# Mutations in a nanobody designed against ribosomal protein L7ae

The target was 50S ribosomal protein L7ae from Oscillospiraceae.

Target sequence: MKNSKRRWRKVNDRLLNFLGLCRRAGKMKIGCDTVIESVELKNAKLVLLANDISENTKKKVISAISGTTYEILDYSKDELSFALGKTCAVLSVEDEGFAKKLSELISNKGGTLND

Starting nanobody (numbered sequentially along the chain): EVQLVESGGGLVQPGGSLRLSCAASGGIASIIELGWFRQAPGKEREFVAAIIFSIDFTAYADSVKGRFTISADNSKNTAYLQMNSLKPEDTAVYYCAKEPFFGLDDWGQGTLVTVSS

This is the structural model for those sequences.
């Protein structure tokens, strides 16, 4: 029953690996309400959304984080949740260094192809 | 299937230094990310430091930032953790791991670091 063990092929995905590192370093918040709070406290440097986030949740988040940079990732909620080990449709990056590098990785990946 | 072997642990006085090594042994592998984690008795395993080779990026837990330095020798597939200004709370078994932590059953034996006067 260890369906995610060792066959998890996402290890070669640079962006997912970097997100995992960001979480392990304690520089990430996960969850709609938690991310909105982080933005209100001016701790969030970048907000990231899963590509299959519901329209209602997306509208709630975007309206609440007005003025904070956000990106929609080319990953589903399931892909993010599995990569991060926690249910995740919305996350924030709490560190400028991580945010800058993530923006670079997202730009490169958004060039159609990357891996 | 790459195996990672930790070494360099030992007993050291507070304020001392120690360098841990993490060597890839076994078949040839592309190591994208390598990290150090530690587990003190009765505590959960926690992140210490990591390096992502493809983007030349390093990160540290706040508790070790400024005291620990991760580095690597790419020609040997070996990473190092230089630990300076060691404190009793750094006492733990230290593990290295590759890739993100989604297969947590693959930990090695680790190397014990004891910081004690």
């Amino acid at each position: 029953m260890k369906n995610s063990k060792r066959r998890w092929r996402k290890v070669n995905d640079r962006l997912l690996n970097f997100l995992g590192l960001c979480r392990r370093a304690g520089k990430m918040k996960i969850g709609c309400d938690t991310v909105i709070e982080s933005v209100e406290l001016k701790n969030a440097k970048l907000v990231l959304l899963a590509n299959d986030i519901s329209e209602n949740t997306k509208k709630k988040v975007i309206s609440a984080i007005s003025g904070t940079t956000y990106e929609i990732l080319d990953y589903s909620k399931d892909e993010l949740s599995f990569a991060l080990g926690k249910t995740c449709a919305v996350l924030s990056v709490e560190d400028e260094g991580f945010a800058k590098k993530l923006s670079e990785l997202i730009s490169n990946k958004g060039g159609t192809l990357n891996d | 299937e790459v195996q990672l072997v930790e070494s360099g642990g030992g007993l050291v006085q507070p304020g001392g230094s120690l360098r841990l090594s993490c060597a890839a042994s076994g078949g040839i592998a592309s190591i994208i990310e390598l990290g150090w984690f530690r587990q003190a008795p009765g505590k959960e395993r926690e992140f210490v430091a990591a390096i992502i080779f493809s983007i030349d990026f390093t990160a540290y837990a706040d508790s070790v930032k400024g005291r620990f330095t991760i580095s690597a020798d790419n020609s040997k597939n070996t990473a190092y953790l230089q630990m300076n200004s060691l404190k009793p709370e750094d006492t733990a078994v230290y593990y290295c791991a590759k890739e993100p932590f989604f297969g947590l059953d693959d930990w090695g034996q680790g190397t014990l670091v004891t910081v004690s006067s």

All structures and effects on binding described here came from computation, and none was measured.

## Step 1: Glu99→Met

Glu99→Met, in the binder's CDR3, strengthened predicted binding and was kept. The glutamate had made no consistent contact with the target, whereas methionine lay against target Arg24. Binder Pro100 also gained a contact with target Val11. Arginine has a hydrocarbon stem beneath its charged tip, and a flexible, nonpolar side chain may have used that surface better than the acid did.

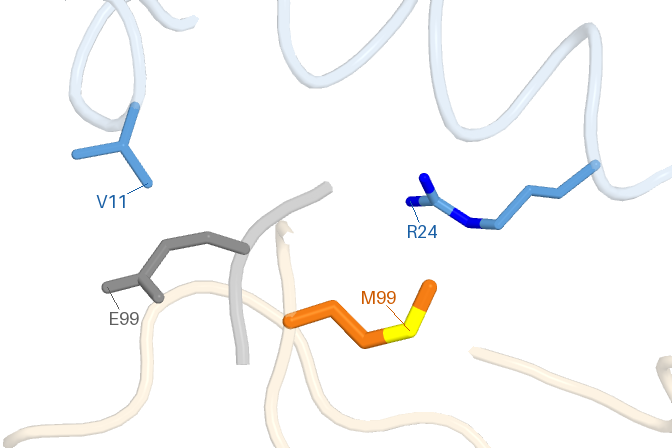
Glu99→Met is shown with target Val11 and Arg24, with the old side chain in gray, the new one in orange and target residues in blue. Here and below, any dashes link polar atoms that lie close in one sampled model; only those that persist from model to model count as bonds in the text.

## Step 2: Ile55→Val

With Ile55→Val in CDR2, the design ranked worse than the best design so far, so isoleucine stayed. Isoleucine had rested against target Phe18, Lys101 and Leu105. Valine, one carbon smaller, gave up that packing and made a backbone hydrogen bond to Lys101, while binder Ser54 gained a hydrogen bond and packing with target Arg14. In this background, the new interactions apparently did not make up for the lost nonpolar contact.

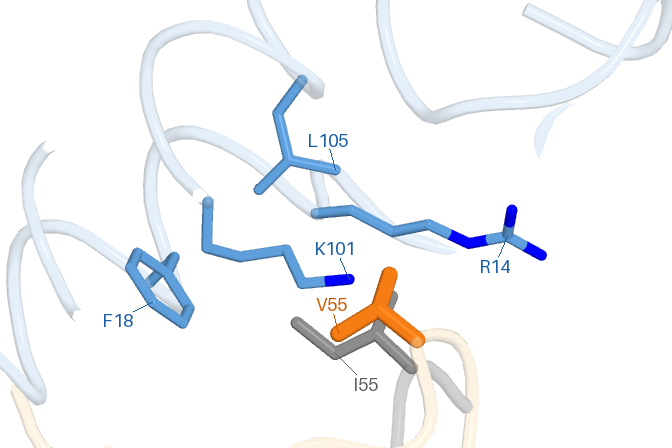
Ile55→Val is shown with target Arg14, Phe18, Lys101 and Leu105.

## Step 3: Ile52→Asn/Pro100→Arg

The double mutant Ile52→Asn/Pro100→Arg was a better predicted binder, and both mutations were carried forward. In CDR2, Asn52 only grazed target Phe18 and Leu21, against which isoleucine had packed. In CDR3, Arg100 maintained the proline's contact with target Val11.

The added contacts arose elsewhere: binder Glu33 met target Leu21, and binder Phe101 met target Lys10 and Val11. The loops may have settled differently against the target, but neither mutation was tested alone, so neither could be given the credit.

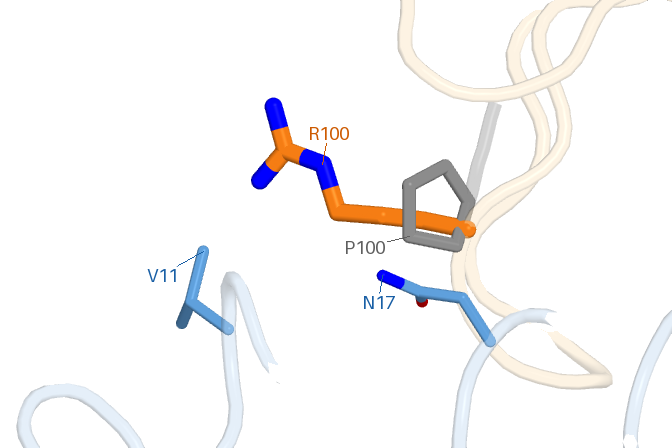
Pro100→Arg is shown with target Val11 and Asn17.

## Step 4: Ile55→Arg

Ile55→Arg scored far below the best design so far and was discarded. Isoleucine had packed against target Phe18, Lys101 and Leu105, with a backbone hydrogen bond to Lys101. The arginine variant could not be placed reliably on the target, so its contacts were unknown. A plausible cause was the positive charge, brought into a partly hydrophobic site flanked by the target's own positive Arg14 and Lys101.

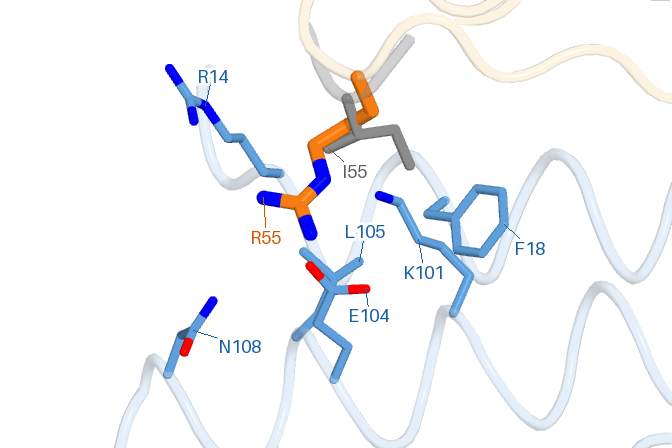
Ile55→Arg is shown with the variant laid onto the earlier design's pose, beside target Arg14, Phe18, Lys101, Glu104, Leu105 and Asn108.

## Step 5: Glu33→Asp/Phe57→Tyr

Predicted binding was much weaker with Glu33→Asp/Phe57→Tyr, and neither mutation was kept. In CDR1, the shorter aspartate only brushed target Asn17 and Leu21, where glutamate had rested on Leu21. In CDR2, tyrosine preserved the phenylalanine's contacts with target Phe18, Phe98 and Lys101 but lost the one with Gly97. The backbone hydrogen bond from binder Ile55 to target Lys101 also disappeared.

Aspartate offers less hydrocarbon for covering a leucine, and tyrosine's hydroxyl needs room and a polar partner. Either could have contributed, and the pair did not separate them.

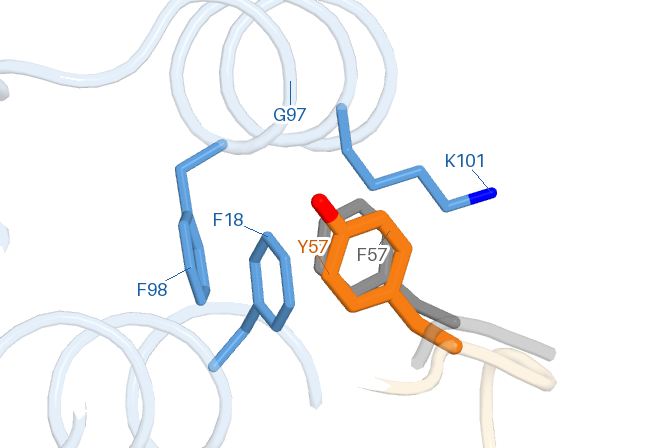
Phe57→Tyr is shown with target Phe18, Gly97, Phe98 and Lys101.

## Step 6: Glu33→Pro

Glu33→Pro ranked far worse, and glutamate was retained. Proline still contacted target Leu21, but CDR3 changed: binder Phe101 lost its contacts with target Lys10 and Val11 and its backbone hydrogen bond to target Arg24. Binder Phe102 gained a contact with target Phe82. Proline restricts the backbone and has no amide hydrogen, so it may have distorted the end of CDR1 and displaced the neighboring CDR3.

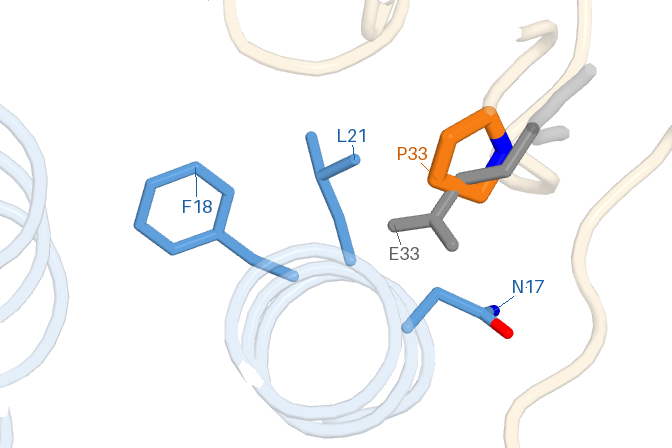
Glu33→Pro is shown with target Asn17, Phe18 and Leu21.

## Step 7: Phe57→Leu

Phe57→Leu gave a much poorer predicted binder and was dropped. The CDR2 phenylalanine had lain among target Phe18, Gly97, Phe98 and Lys101, whereas the leucine variant yielded no dependable model of the complex. Leucine is hydrophobic too, but it is smaller and lacks a flat aromatic face. This suggested that the site depended on the size and shape of the ring, which could fit against the two target phenylalanines and the stem of the lysine.

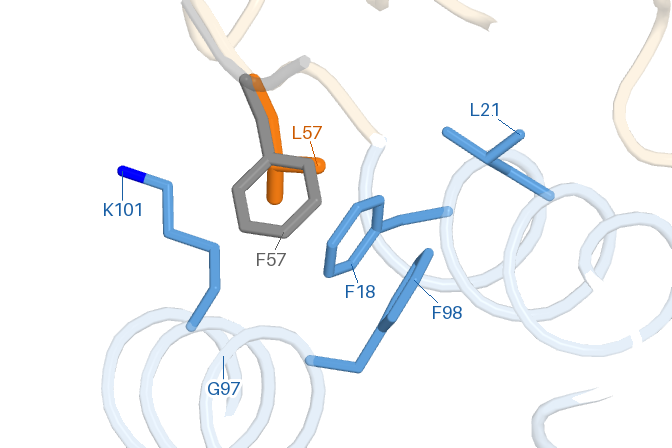
Phe57→Leu is shown with the variant laid onto the earlier design's pose, beside target Phe18, Leu21, Gly97, Phe98 and Lys101.

## Step 8: Ala50→Phe/Phe101→Tyr

The combination Ala50→Phe/Phe101→Tyr was inferior by the score and was not adopted. In CDR2, Phe50 touched target Leu21 as alanine had, while binder Glu33 lost its contact with that leucine. In CDR3, Tyr101 kept target Lys10, Val11, Phe82 and Ala83 but lost Leu16 and the backbone hydrogen bond to Arg24. Crowding around Leu21 and an added hydroxyl in a largely nonpolar site were both possible causes, and their shares could not be assigned.

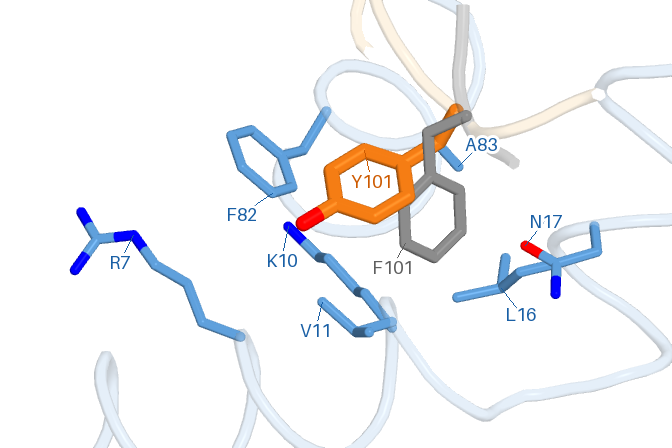
Phe101→Tyr is shown with target Arg7, Lys10, Val11, Leu16, Asn17, Phe82 and Ala83.

## Step 9: Ala50→Ile

Ala50→Ile weakened predicted binding sharply, so alanine remained. Isoleucine reached no target residue beyond Leu21, which alanine had already contacted. Binder Glu33 again lost Leu21, and the salt bridge between framework Asp62 and target Lys27 broke. Both larger residues tried at position 50 had thus coincided with Glu33 leaving Leu21, which suggested little spare room there. Size alone did not explain the severity, since the variant containing the bulkier phenylalanine had suffered less.

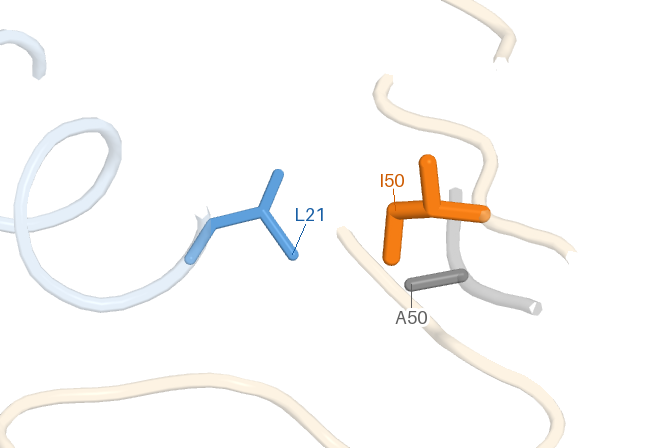
Ala50→Ile is shown with target Leu21.

## Step 10: Glu33→Ile

Glu33→Ile scored above the best design so far and was carried forward. Isoleucine kept the contact with target Leu21 and added one with Asn17, although binder Phe101 lost its backbone hydrogen bond to target Arg24. A branched hydrocarbon probably suited the leucine better than a carboxylate, which is costly to shield from water. Unlike proline, isoleucine provided that nonpolar surface while leaving an ordinary backbone.

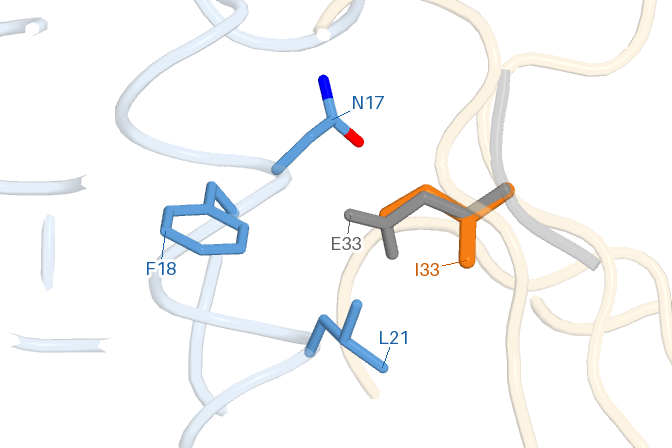
Glu33→Ile is shown with target Asn17, Phe18 and Leu21.

## Step 11: Phe101→Gly

The CDR3 mutation Phe101→Gly ranked worse and was rejected. The ring had spanned target Lys10, Val11, Leu16, Asn17, Phe82 and Ala83, whereas glycine made only a backbone hydrogen bond to Asn17. Binder Phe102 gained target Phe82 and lost Gly85. That rearrangement apparently could not replace a side chain that had bridged two separate stretches of the target, and glycine may also have loosened the loop.

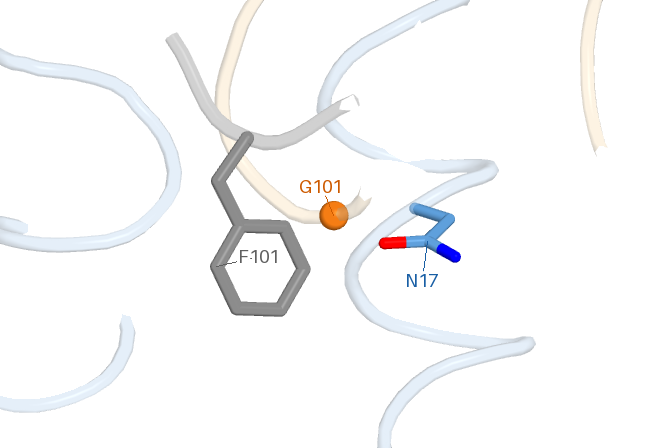
Phe101→Gly is shown with the old binder laid onto the new pose, beside target Asn17.

## Step 12: Ile55→Val

Ile55→Val, now applied to a design carrying Ile33, Asn52 and Arg100, gave stronger predicted binding and was kept. Valine reproduced the isoleucine's packing against target Arg14, Phe18, Lys101 and Leu105, as well as its backbone hydrogen bond to Lys101. The unchanged contacts did not explain the gain. They did differ from step 2, where valine had lost its packing, which suggested that the intervening mutations had positioned CDR2 so that the smaller side chain could reach the target.

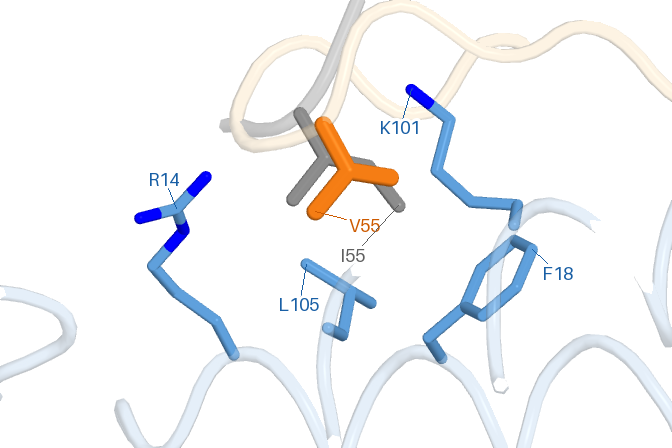
Ile55→Val is shown with target Arg14, Phe18, Lys101 and Leu105.

## Step 13: Phe101→Gly

In the Val55 background, Phe101→Gly was a poorer predicted binder, and phenylalanine stayed. The ring's broad contact with the target gave way to marginal approaches to Asn17, Gly20 and Ala83. Binder Ile32 also lost target Asn12 and Asn17, and binder Ala50 lost target Leu21. These losses in the other two CDRs suggested that the ring helped to seat the whole binder.

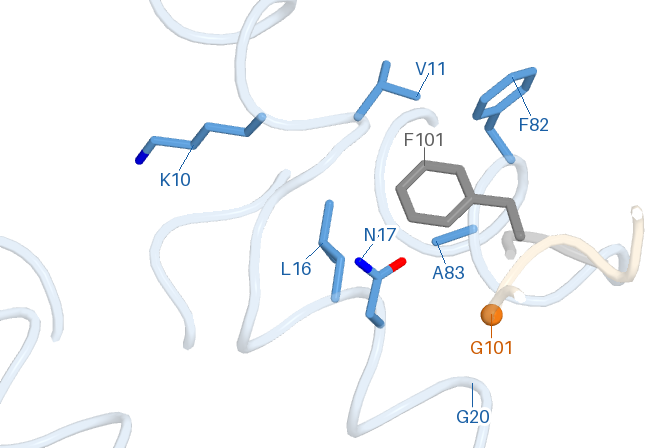
Phe101→Gly is shown with target Lys10, Val11, Leu16, Asn17, Gly20, Phe82 and Ala83.

## Step 14: Ile32→Asn

Ile32→Asn in CDR1 left predicted binding about the same, and the mutation was not adopted. Isoleucine had touched target Asn12 and Asn17, while asparagine formed no lasting contact. Packing a hydrocarbon against these polar residues had probably contributed little, showing that a contact in a model need not be an important one.

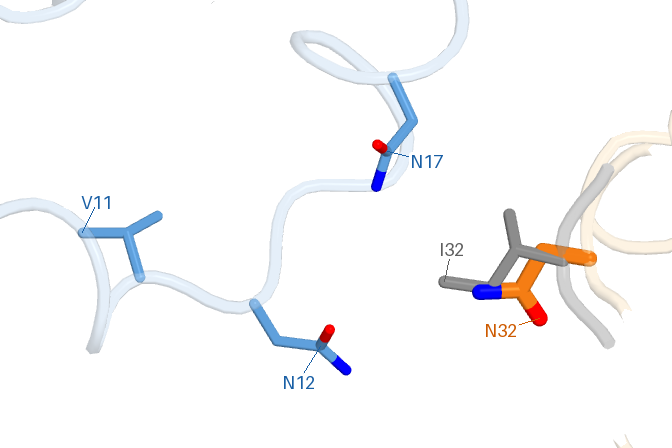
Ile32→Asn is shown with target Val11, Asn12 and Asn17.

## Step 15: Asp105→Thr

Asp105→Thr in CDR3 was inferior by the score, so aspartate was retained. It had formed a salt bridge with target Arg24, which the neutral threonine scarcely reached. Binder Phe101 also lost target Lys10, while binder Phe102 gained target Arg23 and lost Gly85. The charge pair probably both attracted the target and helped to hold CDR3 in position.

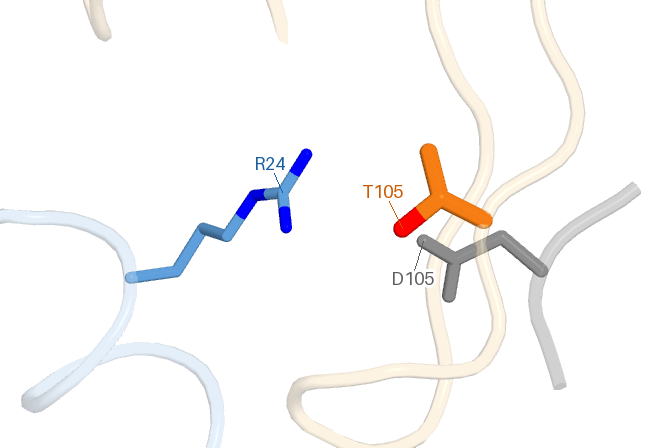
Asp105→Thr is shown with target Arg24.

## Step 16: Val55→Tyr

Val55→Tyr ranked about level with the best design so far, and valine stayed. Tyrosine preserved the packing against target Arg14, Phe18, Lys101 and Leu105, and exchanged the backbone hydrogen bond to Lys101 for a hydrogen bond to the backbone of target Leu15. Binder Ile32 lost target Asn17. The site therefore accepted a large neutral side chain, which made charge a likelier explanation than bulk for the arginine result in step 4.

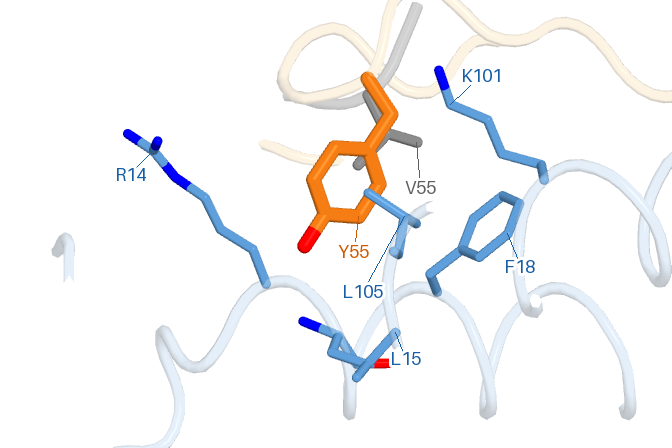
Val55→Tyr is shown with target Arg14, Leu15, Phe18, Lys101 and Leu105.

## Final design and target preferences

The best design overall came from step 12 and carried Glu33→Ile/Ile52→Asn/Ile55→Val/Glu99→Met/Pro100→Arg. It ranked far better than the starting nanobody, and its interface was predicted with confidence.

Final sequence: EVQLVESGGGLVQPGGSLRLSCAASGGIASIIILGWFRQAPGKEREFVAAINFSVDFTAYADSVKGRFTISADNSKNTAYLQMNSLKPEDTAVYYCAKMRFFGLDDWGQGTLVTVSS

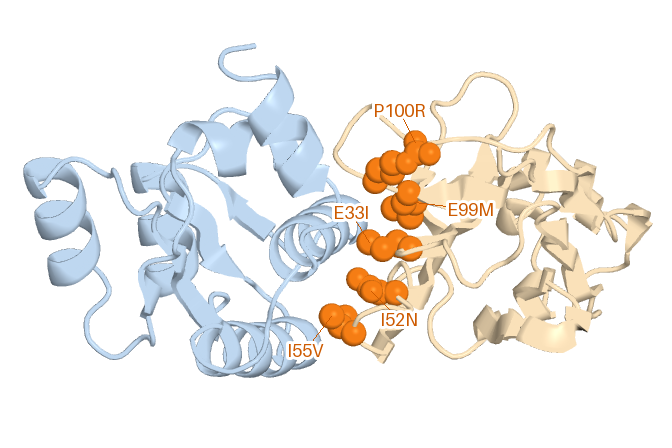
The whole final complex is shown with the target in pale blue, the binder in pale orange and the side chains that differ from the start as orange spheres.

The predictions favored phenylalanine at binder positions 57 and 101. The first lay against target Phe18, Gly97, Phe98 and Lys101, and the second bridged the region from target Lys10 to Asn17 with Phe82 and Ala83. Around target Leu21, they favored isoleucine at binder position 33 and a small alanine at 50. Target Arg24 was best served by nonpolar contact from binder Met99 together with the negative charge of binder Asp105.

Binder position 55 suited a neutral side chain with nonpolar surface, with valine and tyrosine about equal and the choice between valine and isoleucine depending on the background. Position 32 was permissive, and Asn52 and Arg100 were supported only as a pair. Framework Phe37, Phe47 and Asp62, along with Ser54, Ala59 and Phe102, also contacted the target but were never varied.

The predictions argued against proline at binder position 33, added bulk at 50, arginine at 55, removal of the rings at 57 or 101, and loss of the acid at 105. Tyrosine at 57 or 101 appeared only in double mutants that ranked worse, so its own effect remained uncertain.